Student: Which surface of the target, gamma-glutamyl-gamma-aminobutyrate hydrolase, does this 64-residue minibinder cover?

Target: MALKKPVIGVIACERIVEGEPAQAVKHRYLEAVEQHAQAVPMVIPTNQDQDNAAAIVERLDALLLTGSGSNIEPRRYGSDSPAMAPTDPGRDTFGAALIHAAITAGKPVFGICRGLQEINVALGGTLRDMRAQRGADLHHAPDGANLEDTFAHGHDIEVAPGSVLQRFASATALKVNSVHFQTIDRLGEGLVANATGPSGVIEAISALKTPAPVFAVQWHPEWQPEGRPHDLAFWKYLGEVARANYLPAPGSETT

Starting design: MSPEDMAIVNRLMAELQNQDDSVLRKVIKILDAIFKAFKGDPEKESIAGMARMLGKLIWYRLRL

This is the structural model for those sequences.
């Protein structure tokens, strides 16, 4: 029997298309899943009953939470601060449901940028707004930058010894792109930092004791990853753990 | 940028997030023009700062 490609669920964002709400995923995420994780992308709309999350996850081999220009509402991490626009309440609600369902079902969960923040918050962590902090300009491109310049802006990170990131990237330091206004303030339960950047910003996280890998990065490995070995390694790792998800149970016959 | 200015920026972005990308692209051009016209003018520092921040928020929404 031929091996089938794993199915990786990719959460969508709400956008307005010609005055109508729609669900969208940027092509670069879907292309990276297909080309670099060697997997089948399946887009997950967020405008649905959160009780559907378990049924969706049952059909997935892994979950990917993409980056997005929207921000998680502070109420979700116990803050009375005003919501920072733009927001996406549907993604906040359904993203959390998907993360919890995937962890419960033993499915790998990966996050990119906003997705890292979502995983952190879903596990009880908090975020802070970088716009008022010293060094904030180091984490996003200058005004007026085009798309290529946006993702060309970056900084160095220090990779934590013994971390999941160190193992698949085979490096102790990396240069990563940087496009975000929020960052982790307090890590969620069971999460550990895999990398730190300027001003102590947590740039990557993994989970210590989940049935399947949970891993996320604050940068954008989906942006033209072919020129950066550590970004290709991110996608390869996702594909590998998604394939391991449907391997036979321990003690299965070998042939 | 003052907390009061950031609150204004946040309220404006909340209204703008429901617009089509084509509208947002036009708004960002206007905000860039406002910033360039008033940067360096002490009497317009608040307006220039708000235009810069709002333009950044729209720009990243469009790109991310």
């Amino acid at each position: 029997m031929a091996l089938k490609k794993p199915v990786i669920g990719v959460i969508a964002c709400e956008r307005i298309v010609e005055g109508e709400p729609a669900q969208a995923v940027k092509h670069r995420y879907l292309e990276a899943v297909e080309q670099h994780a060697q997997a089948v992308p399946m887009v997950i709309p967020t405008n649905q009953d959160q009780d559907n999350a378990a049924a969706i996850v049952e059909r997935l081999d892994a979950l990917l939470l993409t980056g997005s220009g929207s921000n998680i509402e502070p109420r979700r991490y116990g803050s009375d601060s005003p919501a920072m626009a733009p927001t996406d309440p549907g993604r906040d609600t359904f993203g959390a449901a998907l993360i919890h369902a995937a962890i419960t079902a033993g499915k790998p969960v990966f996050g990119i940028c906003r997705g890292l923040q979502e995983i952190n918050v879903a596990l009880g962590g908090t975020l802070r707004d970088m716009r008022a902090q010293r060094g904030a300009d180091l984490h996003h491109a200058p005004d007026g930058a085009n798309l290529e310049d946006t993702f060309a802006h970056g900084h160095d990170i220090e990779v934590a010894p013994g971390s999941v990131l160190q193992r698949f990237a085979s490096a102790t330091a990396l240069k990563v792109n940087s496009v975000h206004f929020q960052t982790i303030d307090r890590l969620g339960e069971g999460l550990v930092a895999n990398a730190t950047g300027p001003s102590g910003v947590i740039e990557a996280i993994s989970a210590l004791k989940t049935p399947a890998p949970v891993f996320a990065v604050q940068w954008h490995p989906e942006w033209q990853p072919e020129g950066r070995p550590h970004d290709l390694a991110f996608w390869k790792y996702l594909g590998e753990v998604a394939r391991a998800n449907y391997l036979p149970a321990p003690g299965s016959e070998t042939t | 940028m003052s907390p009061e200015d950031m609150a204004i920026v946040n309220r404006l972005m909340a209204e703008l997030q429901n617009q089509d990308d084509s509208v947002l692209r036009k708004v960002i051009k206007i905000l860039d023009a406002i910033f360039k016209a008033f940067k360096g003018d002490p009497e317009k520092e608040s307006i220039a700062g708000m235009a810069r921040m709002l333009g950044k928020l729209i720009w990243y929404r469009l790109r991310l």

Tutor: Mostly loops. The binder's first helix lies along target residues A83 to T87, and the following loop meets target E18 and G19. Its third helix and tail reach target F181, H220 and the stretch from D143 to F151. All structures and binding outcomes here are computed predictions, not measurements.

Student: The first round makes the binder substitutions L57M and L64Q. L57 rests on target F181, and L64 on S68, F151 and H220. Does the pair improve complementarity at the interface?

Tutor: No, predicted binding worsens, and no reliable pose emerges. Polar glutamine may suit that largely aromatic patch poorly, but either change could be responsible.

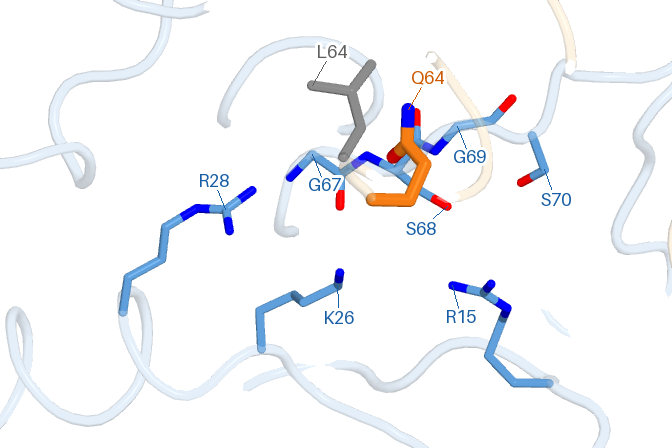
L64Q overlaid on the earlier pose, with the old side chain gray, the new one orange, and target residues including R28, S68 and G69 blue. In every panel, a dashed line is a polar contact in that particular model; only those that persist from model to model count as bonds in the text.

Student: Binder N18 grazes target I16, while W59 lies against G144, A145, N146 and T150. What do N18H and W59Y do to affinity?

Tutor: Nothing meaningful; predicted affinity holds steady, so the starting design stays. H18 still grazes I16, Y59 meets target L147 and T150, and binder Y60 also reaches T150. The new packing may offset what is lost.

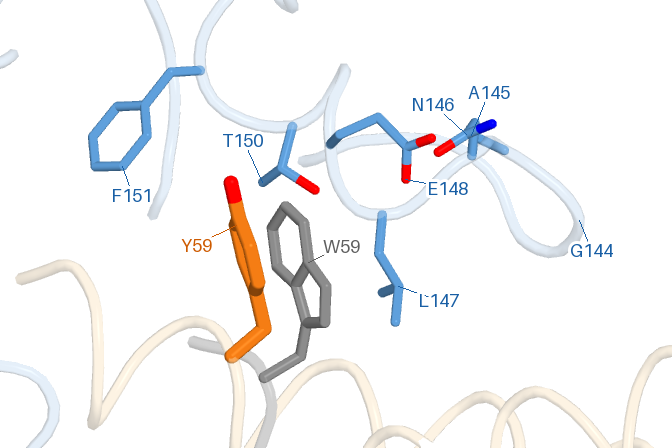
W59Y beside target residues G144 to E148, T150 and F151.

Student: Binder D20 touches target E18 and hydrogen-bonds to the backbone of E18 and G19. Is complex formation favoured or disfavoured by D20E?

Tutor: Neither, in the prediction, and it is not kept. E20 retains the E18 bond and touches target I16, while the G19 bond and binder L64's contact with H220 disappear. The longer acid seems an adequate stand-in.

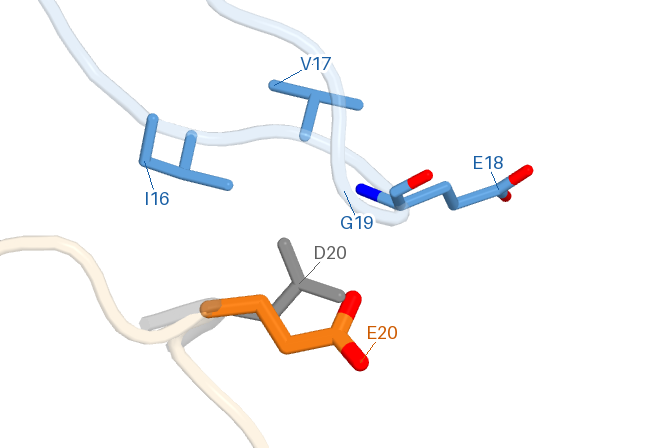
D20E with target I16, V17, E18 and G19.

Student: D20I alters that same loop residue and comes with R63F. Binder R63 lies against target N146 and L147, its backbone bonding to R28. Would this variant bind weaker or stronger than the best design so far?

Tutor: Weaker, the prediction says, with no dependable placement. Isoleucine cannot make aspartate's side-chain hydrogen bonds, though phenylalanine may share the blame.

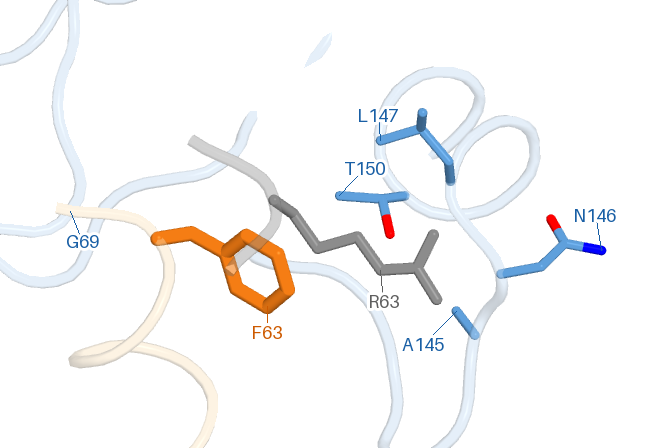
R63F overlaid on the earlier pose, near target N146, L147 and T150.

Student: Binder L57 touches target F181, and R61 touches P86 and the similarly charged R15. Could L57I with R61Y weaken the interaction?

Tutor: Unlikely; it is predicted to strengthen it greatly, and both carry forward. I57 keeps F181 and adds target R131. Y61 keeps R15 and P86, adds G69, and bonds to R15 through its own backbone. Relief of charge repulsion plausibly helps, although neither substitution is tested alone.

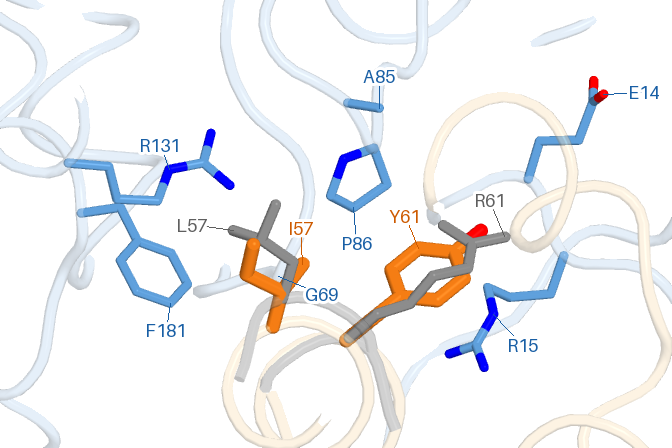
R61Y and L57I with target R15, G69, P86, R131 and F181.

Student: Binder D20 holds the target backbone at E18 and G19, and R52 forms a salt bridge with target D143. How do you evaluate D20V with R52N?

Tutor: Predicted affinity decreases sharply, and the binder cannot be placed with confidence. Valine lacks hydrogen-bonding groups on its side chain and asparagine lacks charge, so two polar anchors may go together.

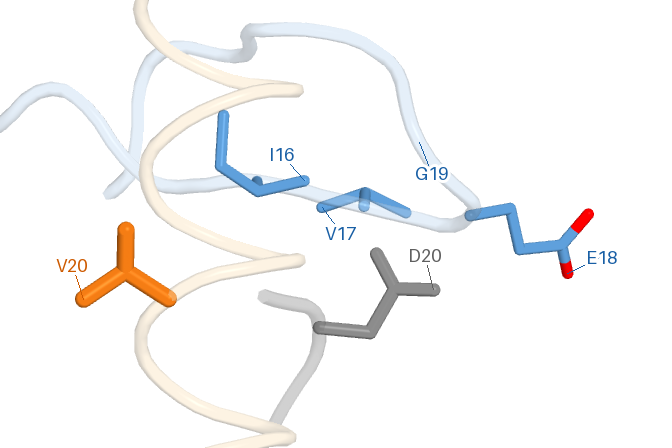
D20V overlaid on the earlier pose, beside target I16 to G19.

Student: Does D20M alone, replacing the aspartate that bonds to that target loop, improve complementarity?

Tutor: No, modelled binding becomes far worse, again without a trustworthy pose. This isolates position 20. Since glutamate is tolerated earlier, the target's backbone probably needs a hydrogen-bond acceptor, a role methionine fills poorly.

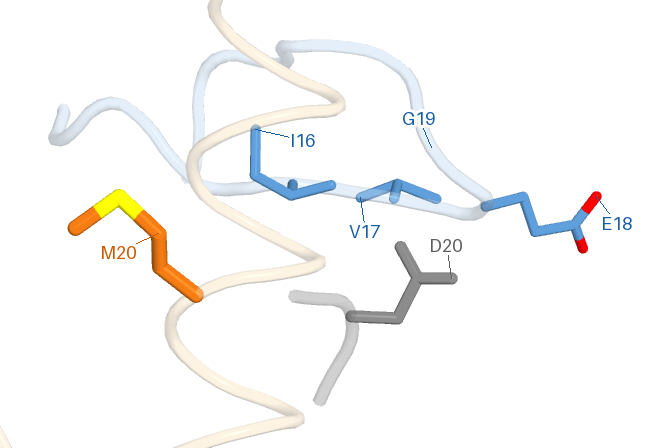
D20M overlaid on the earlier pose, beside target I16 to G19.

Student: Binder Q17 rests on target P86 and bonds to the backbone of T87, while F35 has no consistent contact. What do Q17L and F35Q do to affinity?

Tutor: They lower predicted affinity greatly. L17 keeps P86 but loses the T87 bond. Binder R52 loses its bridge to D143, although Y61 gains a hydrogen bond to R15. The lost bonds may matter, or F35Q may unsettle the binder's fold.

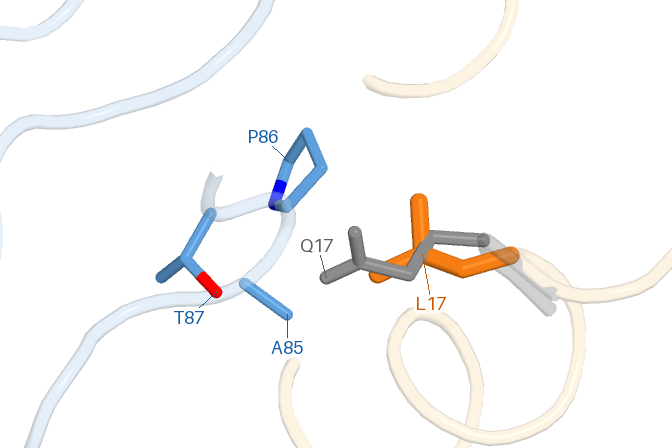
Q17L with target A85, P86 and T87.

Student: Binder M1 and S2 make no lasting contact with the target. Is complex formation favoured or disfavoured by M1W with S2Y?

Tutor: Neither; computed binding is about the same, and the pair is left behind. The new rings find no steady partner either, which probably explains it.

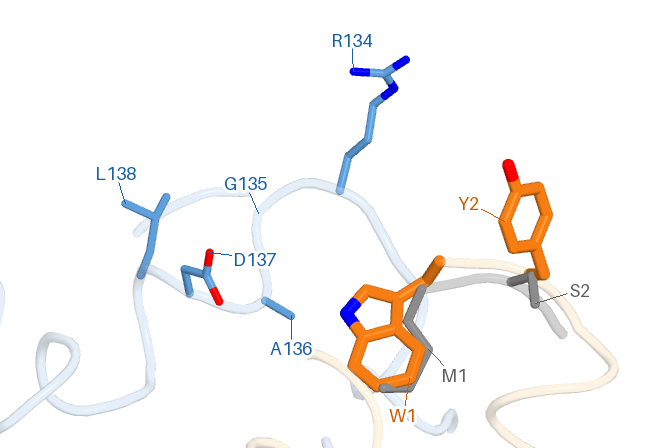
M1W and S2Y with target residues R134 to L138.

Student: Binder R63 now bonds through its backbone to target K26 and R28. Would R63I bind weaker or stronger than the best design so far?

Tutor: Stronger, by prediction, and it carries forward. I63 keeps the R28 bond and nestles against target L147, T150 and F151. A compact hydrophobic side chain seems to suit this largely nonpolar patch.

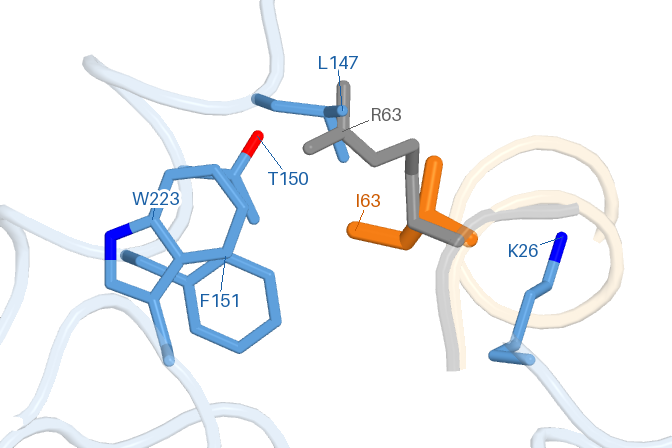
R63I with target K26, L147, T150 and F151.

Student: Binder W59 now touches target N146 and L147 and hydrogen-bonds to T150. Could W59Y on its own weaken the interaction?

Tutor: Yes, it is expected to weaken it severely, and no reliable pose appears. Yet it is neutral alongside N18H in the starting design, so context seems to matter. Perhaps binder I63 now occupies the space by L147 and T150 that tyrosine would use.

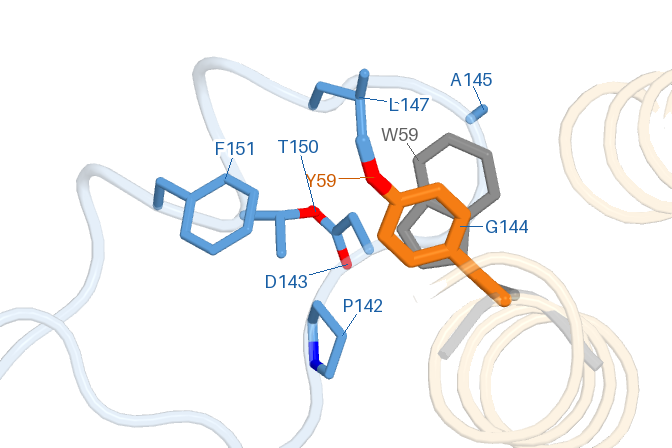
W59Y with target residues including L147, T150 and F151.

Student: Binder R52 has no stable contact at this stage, and L62's backbone bonds to target K26. Evaluate the effect of R52K with L62F.

Tutor: Computed affinity decreases. K52 only brushes target D143, and F62 keeps the backbone bond. These contacts do not explain the loss.

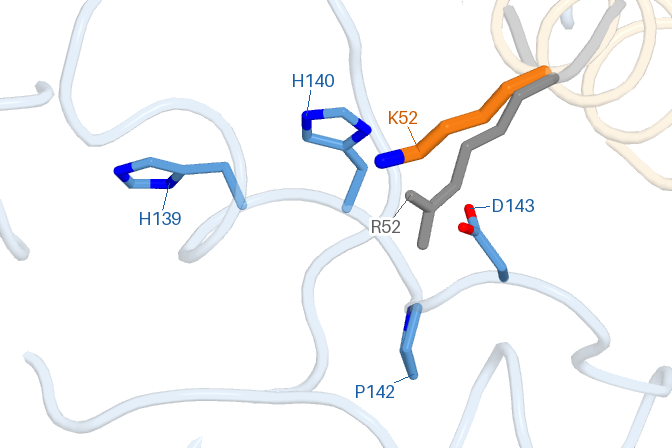
R52K with target H139, H140, P142 and D143.

Student: Binder I63 sits against target L147, T150 and F151. Does I63Y improve the fit?

Tutor: No, predicted binding worsens. Y63 keeps L147 and the backbone bond to R28 but loses T150 and F151. Binder Y61 also loses G69, while L64 gains a backbone bond to R28. The ring is probably the wrong shape for this patch.

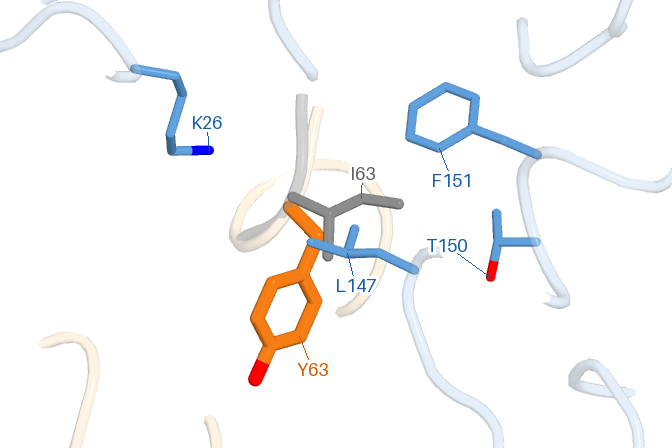
I63Y with target K26, L147, T150 and F151.

Student: Binder K36, in the second helix, has no persistent target contact. What does K36I do to affinity?

Tutor: It lowers predicted affinity sharply, leaving no credible pose. The contacts offer no explanation; an effect on the binder's fold is one possibility.

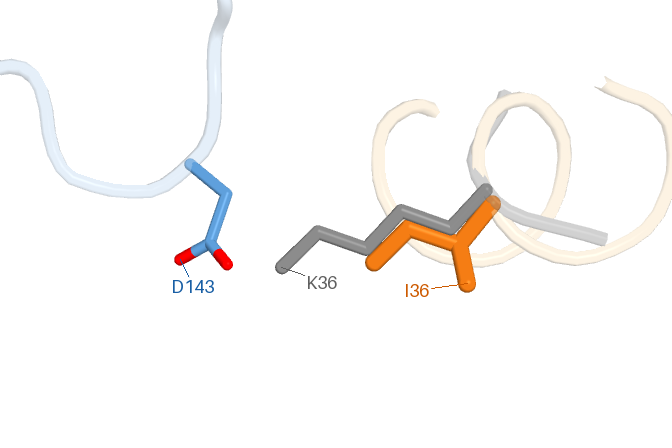
K36I overlaid on the earlier pose, with target D143.

Student: Binder Q19 skims target I16, and I28 has no regular target partner. Do Q19S and I28V favour or disfavour complex formation?

Tutor: Neither, as modelled, so they are not kept. S19 still skims I16, V28 stays unengaged, and binder I57 picks up target R131. Both positions seem peripheral to the interface.

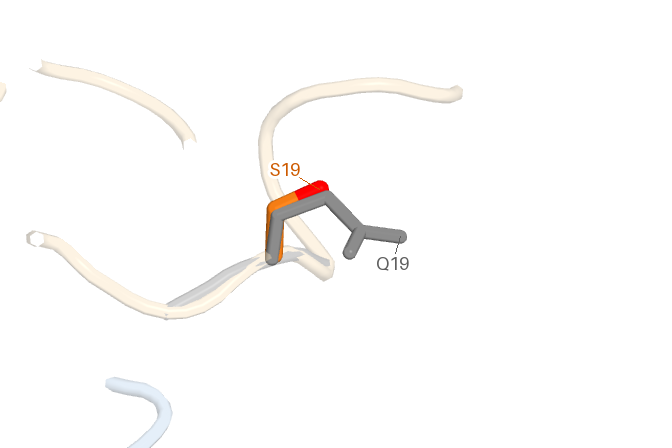
Close-up of the binder substitution Q19S.

Student: Which design ranks highest overall?

Tutor: The one carrying L57I, R61Y and R63I. It is predicted to bind far better than the start, with a confidently modelled interface.

Its sequence is: MSPEDMAIVNRLMAELQNQDDSVLRKVIKILDAIFKAFKGDPEKESIAGMARMLGKIIWYYLIL

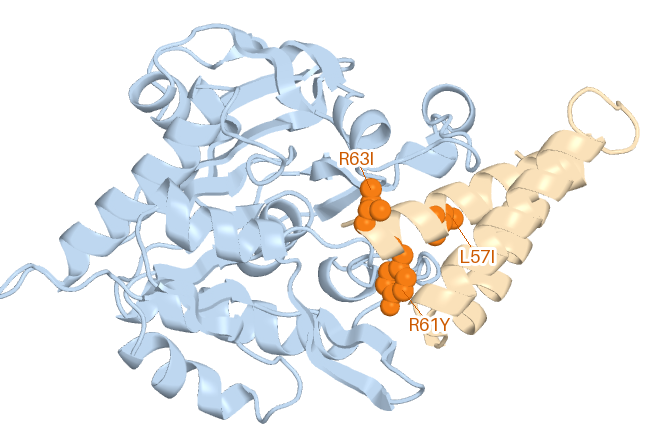
The whole final complex, with the target pale blue, the binder pale orange, and the side chains from L57I, R61Y and R63I as orange spheres.

Student: What does this target want from a binder?

Tutor: The predictions favour a hydrophobic and aromatic face on the third helix and tail. Binder I57 and Y60 cover target F181, uncharged Y61 lies beside R15, W59 and I63 share L147 and T150, and L64 reaches F151 and H220. Along the first helix, binder M6 and M13 add packing, while N10 and Q17 bond to the target's backbone. Binder D21 pairs with target R15, and position 20 does best with an acid facing E18 and G19.

They disfavour hydrophobic residues at binder position 20, tyrosine at 63, tyrosine at 59 in the final setting, and isoleucine at 36. On the less certain evidence of paired substitutions, they also suggest keeping Q17 and L64 and avoiding a positive charge at 61.